# Side-chain swaps in a nanobody against a Synechococcales HEPN domain protein

The target was a HEPN domain-containing protein from Synechococcales.

Target sequence: MQGQGFHAQACYLAAQAAEKALKALVVATGVTPPHSHSLERLMELLDRQGLNVEPLRELRLKALTRMSSQTRYPQGDEAPADLFDAHDSEPALETATSVVGLATALLAG

Starting nanobody binder, numbered sequentially: QVQLVESGGGLVQAGGTLKLSCAASGSSITFNLRAWYRQAPGKQRELVASILGRSGTNYADSVKGRFTISKDNAENTLYLRMNSLKPEDTAVYYCKANSLEGPRVNSYWGQGTQVTVSS

Backbone model:
């Protein structure tokens, strides 16, 4: 089994999951989501729709947003797996889990 | 010590109108989602209407066009205006509110108010 890209893939999927969760909330507030990958911009839009976003402000959304871009594009001859490790993927998964959990709880109910 | 208290229920003839209110008291909590649920005898509790944030409304198909959810943030009060009432709208109506408190979503429920629609 090749050990390529586990941490990079985790970062990418975490960023995608958080983005989709915040966009689902934006739709639920009655607004068309922008074509933005910025989790912070999505949070700011939710704030303008009247949601209390303070728990989201405490999360490292900028770092996660950057991982969506950096995991998708080759950096010279290095594969993404060589650029990411557990110090990247563990916080990314934590942040995404928090965002998805908050969004899911608000949408479910 | 958040408390949700419903009012405005009662007996009304089919075709009539009622306006339910749900006042929140206790602490100053910002609610992200507020909703009305109802439970008829022998049935499961069902979502009637919800509002997410300022204006993100959602309605059960059975009440679309007849019911309107709204809120007054200055008085921390949620409303349900029910028009063209039908006997099948007879139920106990519950107010629900959700808030984000740290990493958790907390839910609060009122005790309910009876709505009875006679034919």

All structures and binding outcomes below are computational predictions, and none has been measured.

## Round 1

Once the swaps Leu33 to Phe, Gly53 to Asn and Leu100 to Thr were introduced, the nanobody became a far weaker predicted binder. No reliable complex emerged. Leu33 in CDR1 had rested against target Gly109, Gly53 in CDR2 had grazed target residues 49 to 51, and Leu100 in CDR3 had packed against target Pro55, Leu102 and Leu106. Small, polar threonine may have covered that hydrophobic patch poorly, but no swap could be blamed individually.

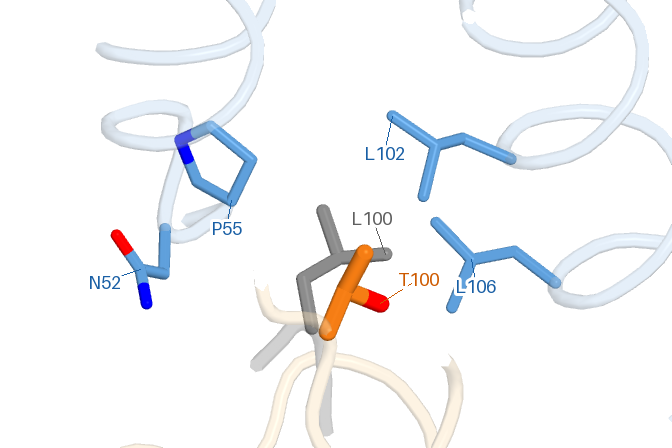
Leu100 to Thr, overlaid on the earlier pose near target Pro55, Leu102 and Leu106, with the old side chain gray, the new one orange and target residues blue. Only one of the repeated predictions is pictured each time, with dashes for its possible hydrogen bonds; only those that persist from model to model count as bonds in the text.

## Round 2

In terms of predicted binding, Leu52 to Met left the nanobody on par with the incumbent, still the starting design. Methionine kept this CDR2 position's contacts with target Ala28, Thr29 and Leu51 and also reached Leu106. Binder Gly56 gained a backbone hydrogen bond to target Thr29, while binder Val105 lost contact with target Leu102. These changes may have canceled out, and leucine stayed.

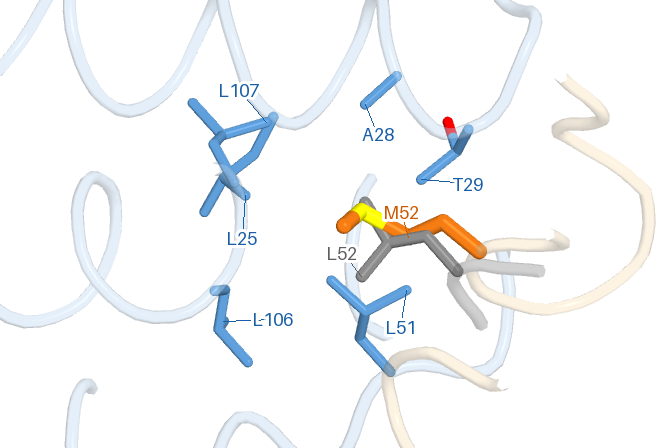
Leu52 to Met among target Ala28, Thr29, Leu51 and Leu106.

## Round 3

The modelled interaction between the target and the Arg54 to Gly variant suffered severely, and no credible pose was found. Arg54 in CDR2 had hydrogen-bonded to the backbone of target Arg48, packed against Gln49 and formed a backbone-to-backbone bond with it. Glycine removed the side chain and probably loosened the loop as well, so arginine was retained.

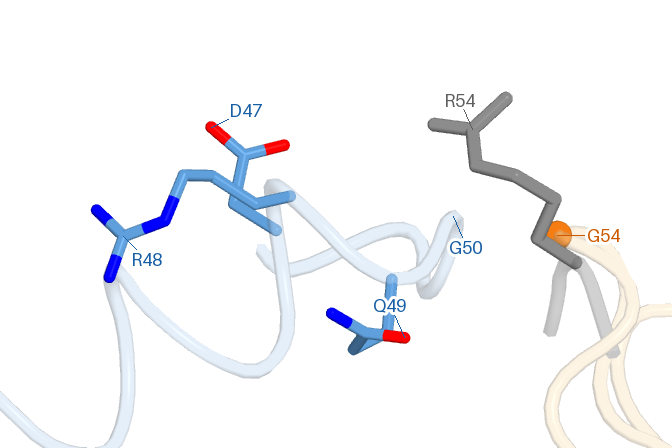
Arg54 to Gly beside target Arg48 and Gln49.

## Round 4

With Leu52 to Phe in place, the nanobody became a tighter predicted binder. The ring kept leucine's contacts with target Ala28, Thr29 and Leu51 and added Leu25, Leu106 and Leu107, apparently filling this hydrophobic pocket more completely. Binder Asn98 also began packing against target Leu106 and hydrogen-bonding to its backbone. Although binder Asn32 stopped packing against target Asn52, and binder Leu100 against target Leu106, this variant became the incumbent.

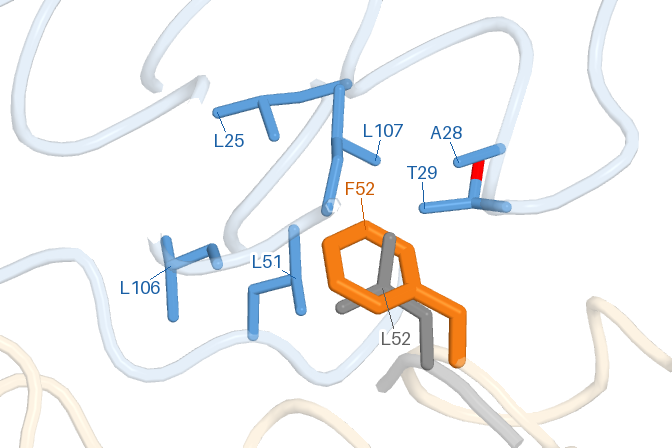
Leu52 to Phe among target Leu25, Ala28, Thr29, Leu51, Leu106 and Leu107.

## Round 5

For binding the target, Gly53 to Ile was expected to make the nanobody inferior to the incumbent. Isoleucine packed against target Gly50 and Leu51, which glycine had only brushed, but CDR1 paid for it. Binder Thr30 lost contact with target Asn52, and binder Asn32 lost both its packing against target Leu51 and its hydrogen bond to the Asn52 backbone. The branched side chain probably crowded the neighboring loop, and glycine stayed.

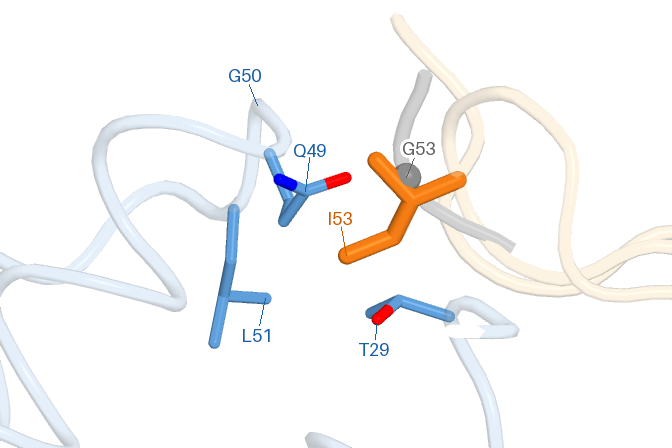
Gly53 to Ile near target Gln49, Gly50 and Leu51.

## Round 6

The predicted interaction between the target and the Ser55 to Gln variant suffered. Serine in CDR2 had only skimmed target Thr29, and glutamine made similarly faint contact with Thr29 and Gln49. Elsewhere, framework Tyr37 lost its hydrogen bond to the backbone of target Gly109. That loss may have mattered, but the local contacts did not explain it. The swap was dropped.

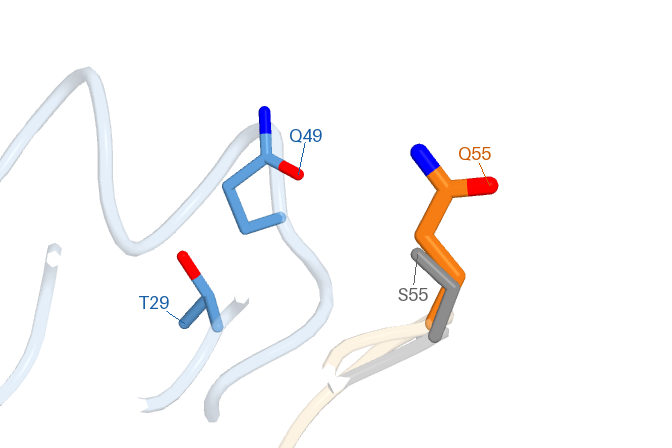
Ser55 to Gln near target Thr29 and Gln49.

## Round 7

Once Phe52 to Lys, Gly53 to Leu and Arg54 to Ser were introduced together, the nanobody became a much weaker binder in the prediction, with no dependable pose. Lysine put a charge where phenylalanine had filled the hydrophobic pocket, leucine added bulk where isoleucine had been unfavorable, and serine lacked the reach that had let arginine bond to target Arg48. Any of these could have contributed, and none was kept.

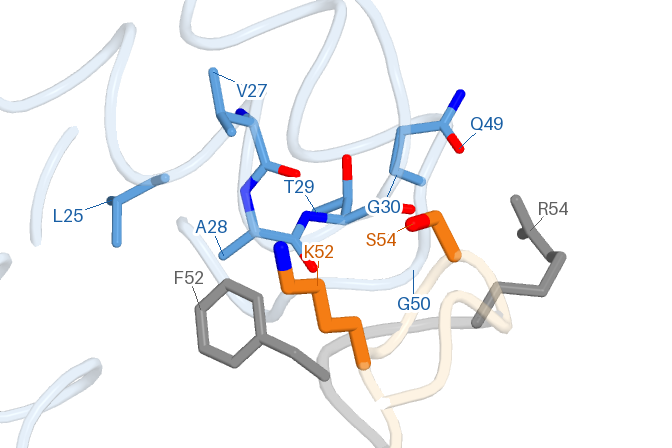
Phe52 to Lys and Arg54 to Ser, overlaid on the earlier pose near target Leu25, Ala28, Thr29 and Gln49.

## Round 8

In terms of computed binding, Leu100 to Phe made the nanobody inferior to the incumbent. Leucine had packed against target Pro55, Leu56 and Leu102 while its backbone hydrogen-bonded to target Asn52. Phenylalanine kept Pro55 and Leu102 and added packing against Asn52 and Leu106, but lost Leu56 and the hydrogen bond. In this background the extra bulk apparently did not repay those losses, so leucine stayed.

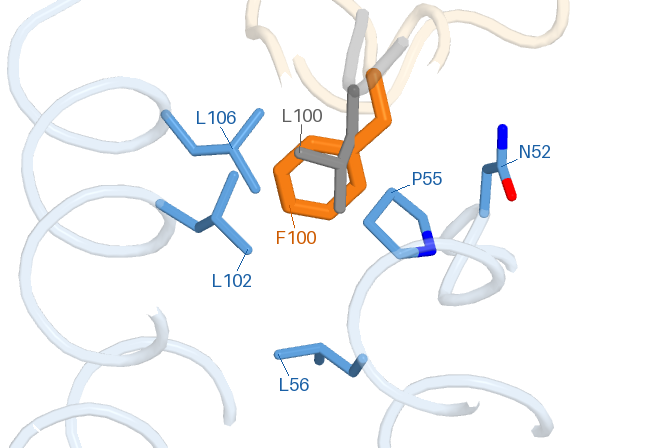
Leu100 to Phe among target Asn52, Pro55, Leu56, Leu102 and Leu106.

## Round 9

The interaction between the target and a variant carrying Asn32 to Arg, Phe52 to Pro and Arg104 to Ile was predicted to suffer badly. The complex could not be modelled with confidence. Asn32 had packed against target Leu51 and Leu106 and bonded to the Asn52 backbone, whereas Arg104 in CDR3 had scarcely met target Leu102. Disrupting Asn32 or replacing the pocket-filling ring with proline seemed the likelier causes, though neither was isolated. The incumbent stood.

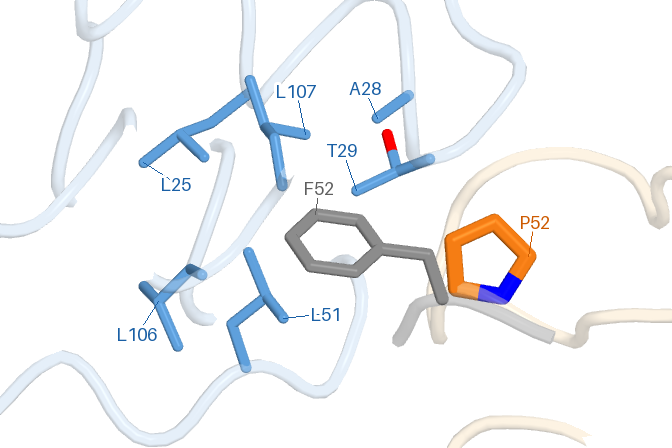
Phe52 to Pro, overlaid on the earlier pose among target Leu25, Ala28, Leu51 and Leu106.

## Round 10

After Phe52 to Met, Asn98 to Lys and Leu100 to Phe were combined, the nanobody became a tighter predicted binder. Methionine held target Ala28, Thr29, Leu51 and Leu106 but gave up Leu25 and Leu107. Lys98 in CDR3 still packed against target Leu106 and hydrogen-bonded to the backbones of Ala105 and Ala108, in place of asparagine's bond to Leu106. Phe100 made the same contacts as in round 8. Binder Asn32 regained its packing against target Asn52, while binder Leu33 drew away from target Gly109.

Lysine suits the end of a helix, where exposed carbonyls can accept hydrogen bonds from its amine. Since neither Met52 nor Phe100 had helped alone, Lys98 was a plausible contributor, but it was not tested separately and the swaps may have depended on one another. All three entered the new incumbent.

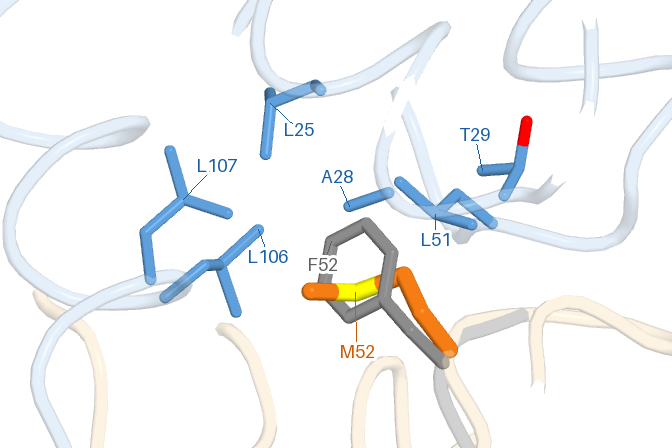
Phe52 to Met among target Leu25, Ala28, Thr29, Leu51, Leu106 and Leu107.

## Round 11

As a binder of the target, the Met52 to Tyr variant was predicted to be inferior to the incumbent. Tyrosine kept target Ala28, Thr29 and Leu106, reached Leu107 and hydrogen-bonded to the Leu106 backbone, but lost Leu51. Because phenylalanine had been favorable here earlier, the cost may have come from burying the hydroxyl or from the changed surroundings, more than from the ring itself. Methionine was retained.

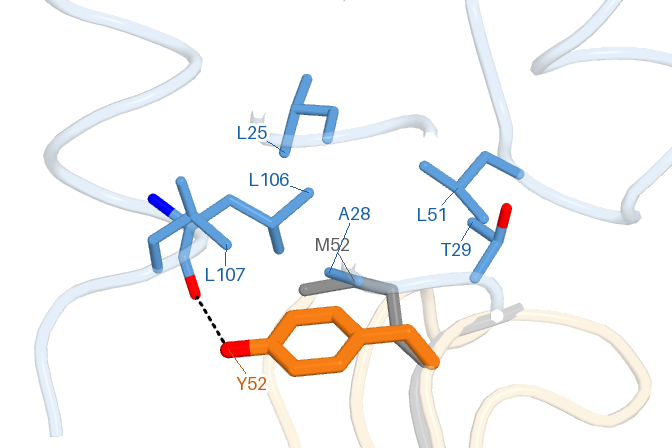
Met52 to Tyr among target Ala28, Thr29, Leu51, Leu106 and Leu107.

## Round 12

The modelled interaction between the target and the Ser55 to Glu variant was essentially unaffected. Like serine, glutamate made only glancing contact with target Thr29. Its charge found no partner and presumably remained in solvent, and the incumbent was unchanged.

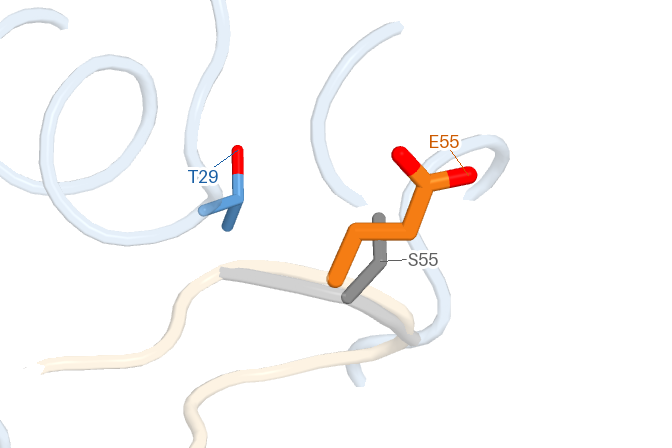
Ser55 to Glu near target Thr29.

## Round 13

Once Pro103 to Phe was introduced, the nanobody became a tighter binder according to the prediction. Proline in CDR3 had hardly reached target Leu102, whereas phenylalanine packed against target Pro55 and Leu59. The ring probably extended the hydrophobic contact begun by binder Phe100, which also lay against Pro55. This variant became the incumbent.

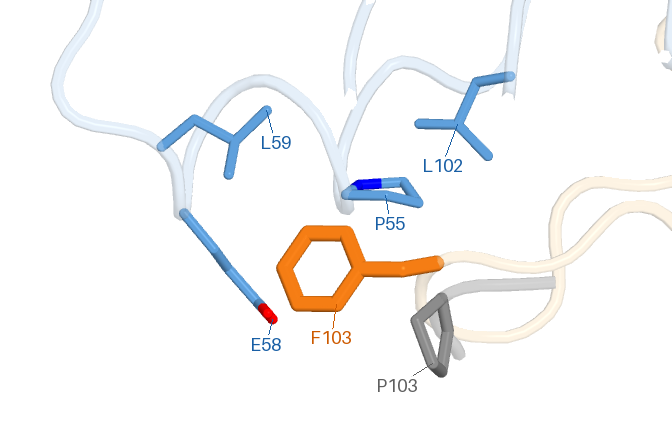
Pro103 to Phe near target Pro55, Glu58, Leu59 and Leu102.

## Round 14

In terms of expected binding, Leu33 to Tyr left the nanobody level with the incumbent. Leucine had only grazed target Leu106, while tyrosine packed against Gly109. Binder Lys98 also gained contact with target Gly109, and binder Gly56 formed a backbone bond to target Thr29. However, binder Met52 lost contact with Thr29, and Lys98 lost its bond to target Ala108. The exchanges appeared to balance, and leucine stayed.

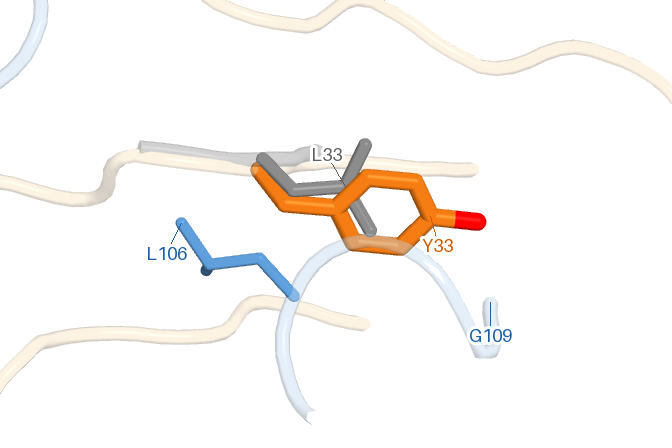
Leu33 to Tyr near target Leu106 and Gly109.

## Round 15

The predicted interaction between the target and a variant with Thr30 to Tyr, Leu33 to Tyr and Ser55 to Gln was largely unaffected. In CDR1, Thr30 had packed only against target Asn52, whereas Tyr30 also covered Gly50 and Leu51 and hydrogen-bonded to the Gly50 backbone. Tyr33 lightly touched target Leu106 and Gly109, and Gln55 brushed Thr29 and Gln49. The glutamine penalty of round 6 was either absent or masked. None of the swaps was adopted.

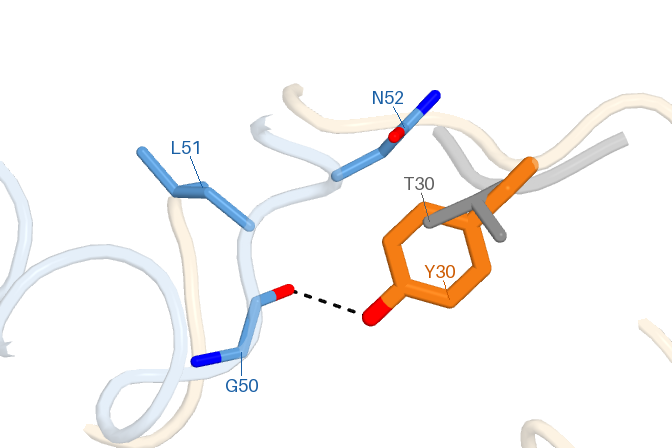
Thr30 to Tyr beside target Gly50, Leu51 and Asn52.

## Round 16

With Phe103 to Leu introduced, the nanobody became neither a tighter nor a weaker predicted binder. Leucine kept the contact with target Leu59 and exchanged Pro55 for Ser98. This suggested that a hydrophobic side chain able to reach Leu59 mattered more than an aromatic ring. Phenylalanine stayed.

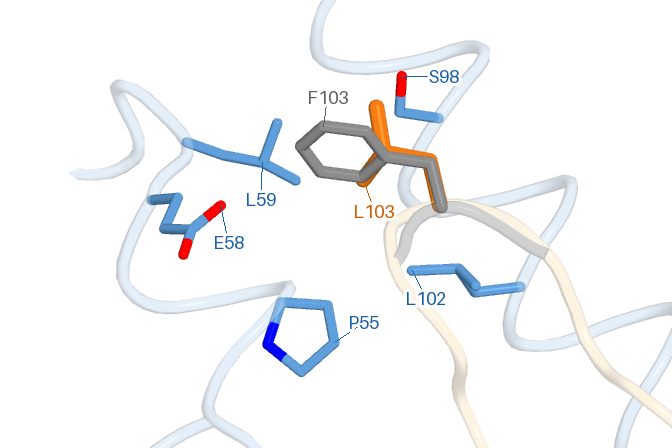
Phe103 to Leu near target Pro55, Leu59 and Ser98.

## Round 17

For modelled binding, Thr30 to Tyr alone put the nanobody on par with the incumbent. Tyrosine again added packing against target Gly50 and Leu51 and a bond to the Gly50 backbone, while keeping threonine's contact with Asn52. The contacts did not explain why these additions brought no gain, and threonine was retained.

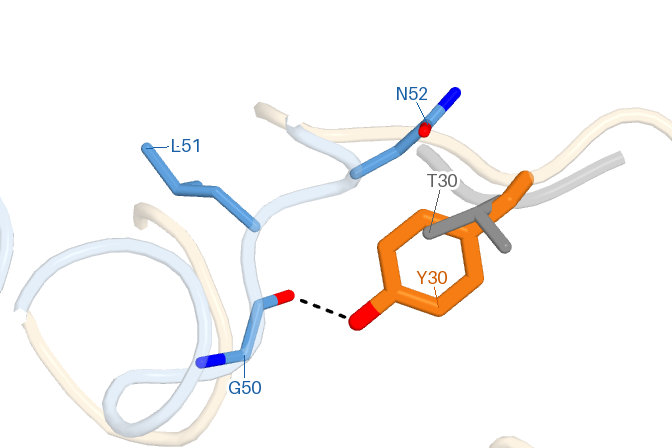
Thr30 to Tyr against target Gly50, Leu51 and Asn52.

## The best design and the target's preferences

The best design was the round 13 variant, which differed from the start by Leu52 to Met, Asn98 to Lys, Leu100 to Phe and Pro103 to Phe. Its interface was modelled with confidence, and it was predicted to bind far better than the starting nanobody.

Final sequence: QVQLVESGGGLVQAGGTLKLSCAASGSSITFNLRAWYRQAPGKQRELVASIMGRSGTNYADSVKGRFTISKDNAENTLYLRMNSLKPEDTAVYYCKAKSFEGFRVNSYWGQGTQVTVSS

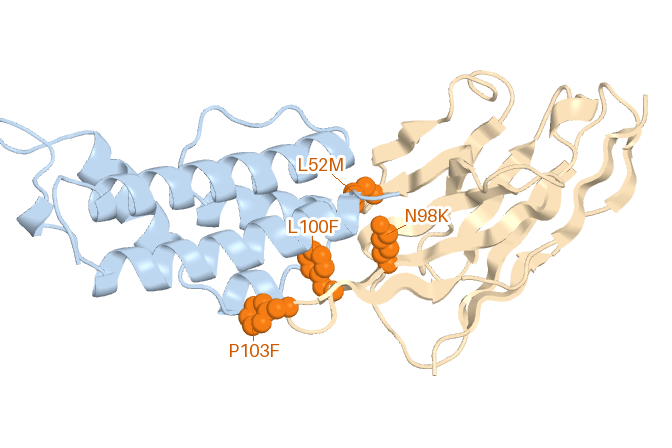
The whole final complex, with the target pale blue, the binder pale orange and the side chains that differ from the start as orange spheres.

The predictions favored hydrophobic cover in two places. Binder position 52 suited a nonpolar side chain against target Ala28, Thr29, Leu51 and Leu106: phenylalanine was the best single swap, and methionine served alongside Lys98 and Phe100. Binder Phe100, Val105 and either phenylalanine or leucine at 103 covered the patch formed by target Pro55, Leu59, Leu102 and Leu106.

Around these, the favored design directed hydrogen bonds at the target's backbone. Binder Arg54 engaged target Arg48 and Gln49, and binder Asn32 engaged target Asn52. At the target's C-terminal end, binder Lys98 bonded to Ala105, Leu106 and Ala108, and binder Tyr37 and Lys96 to Gly109.

The predictions argued against removing Arg54, adding bulk at Gly53, and placing tyrosine at binder position 52. Lysine or proline at 52 and threonine at 100 appeared only in combinations that fared very poorly. Phe100 was unfavorable without its partner swaps, and larger side chains at binder positions 30, 33 and 55 brought no predicted gain, even when they added contacts.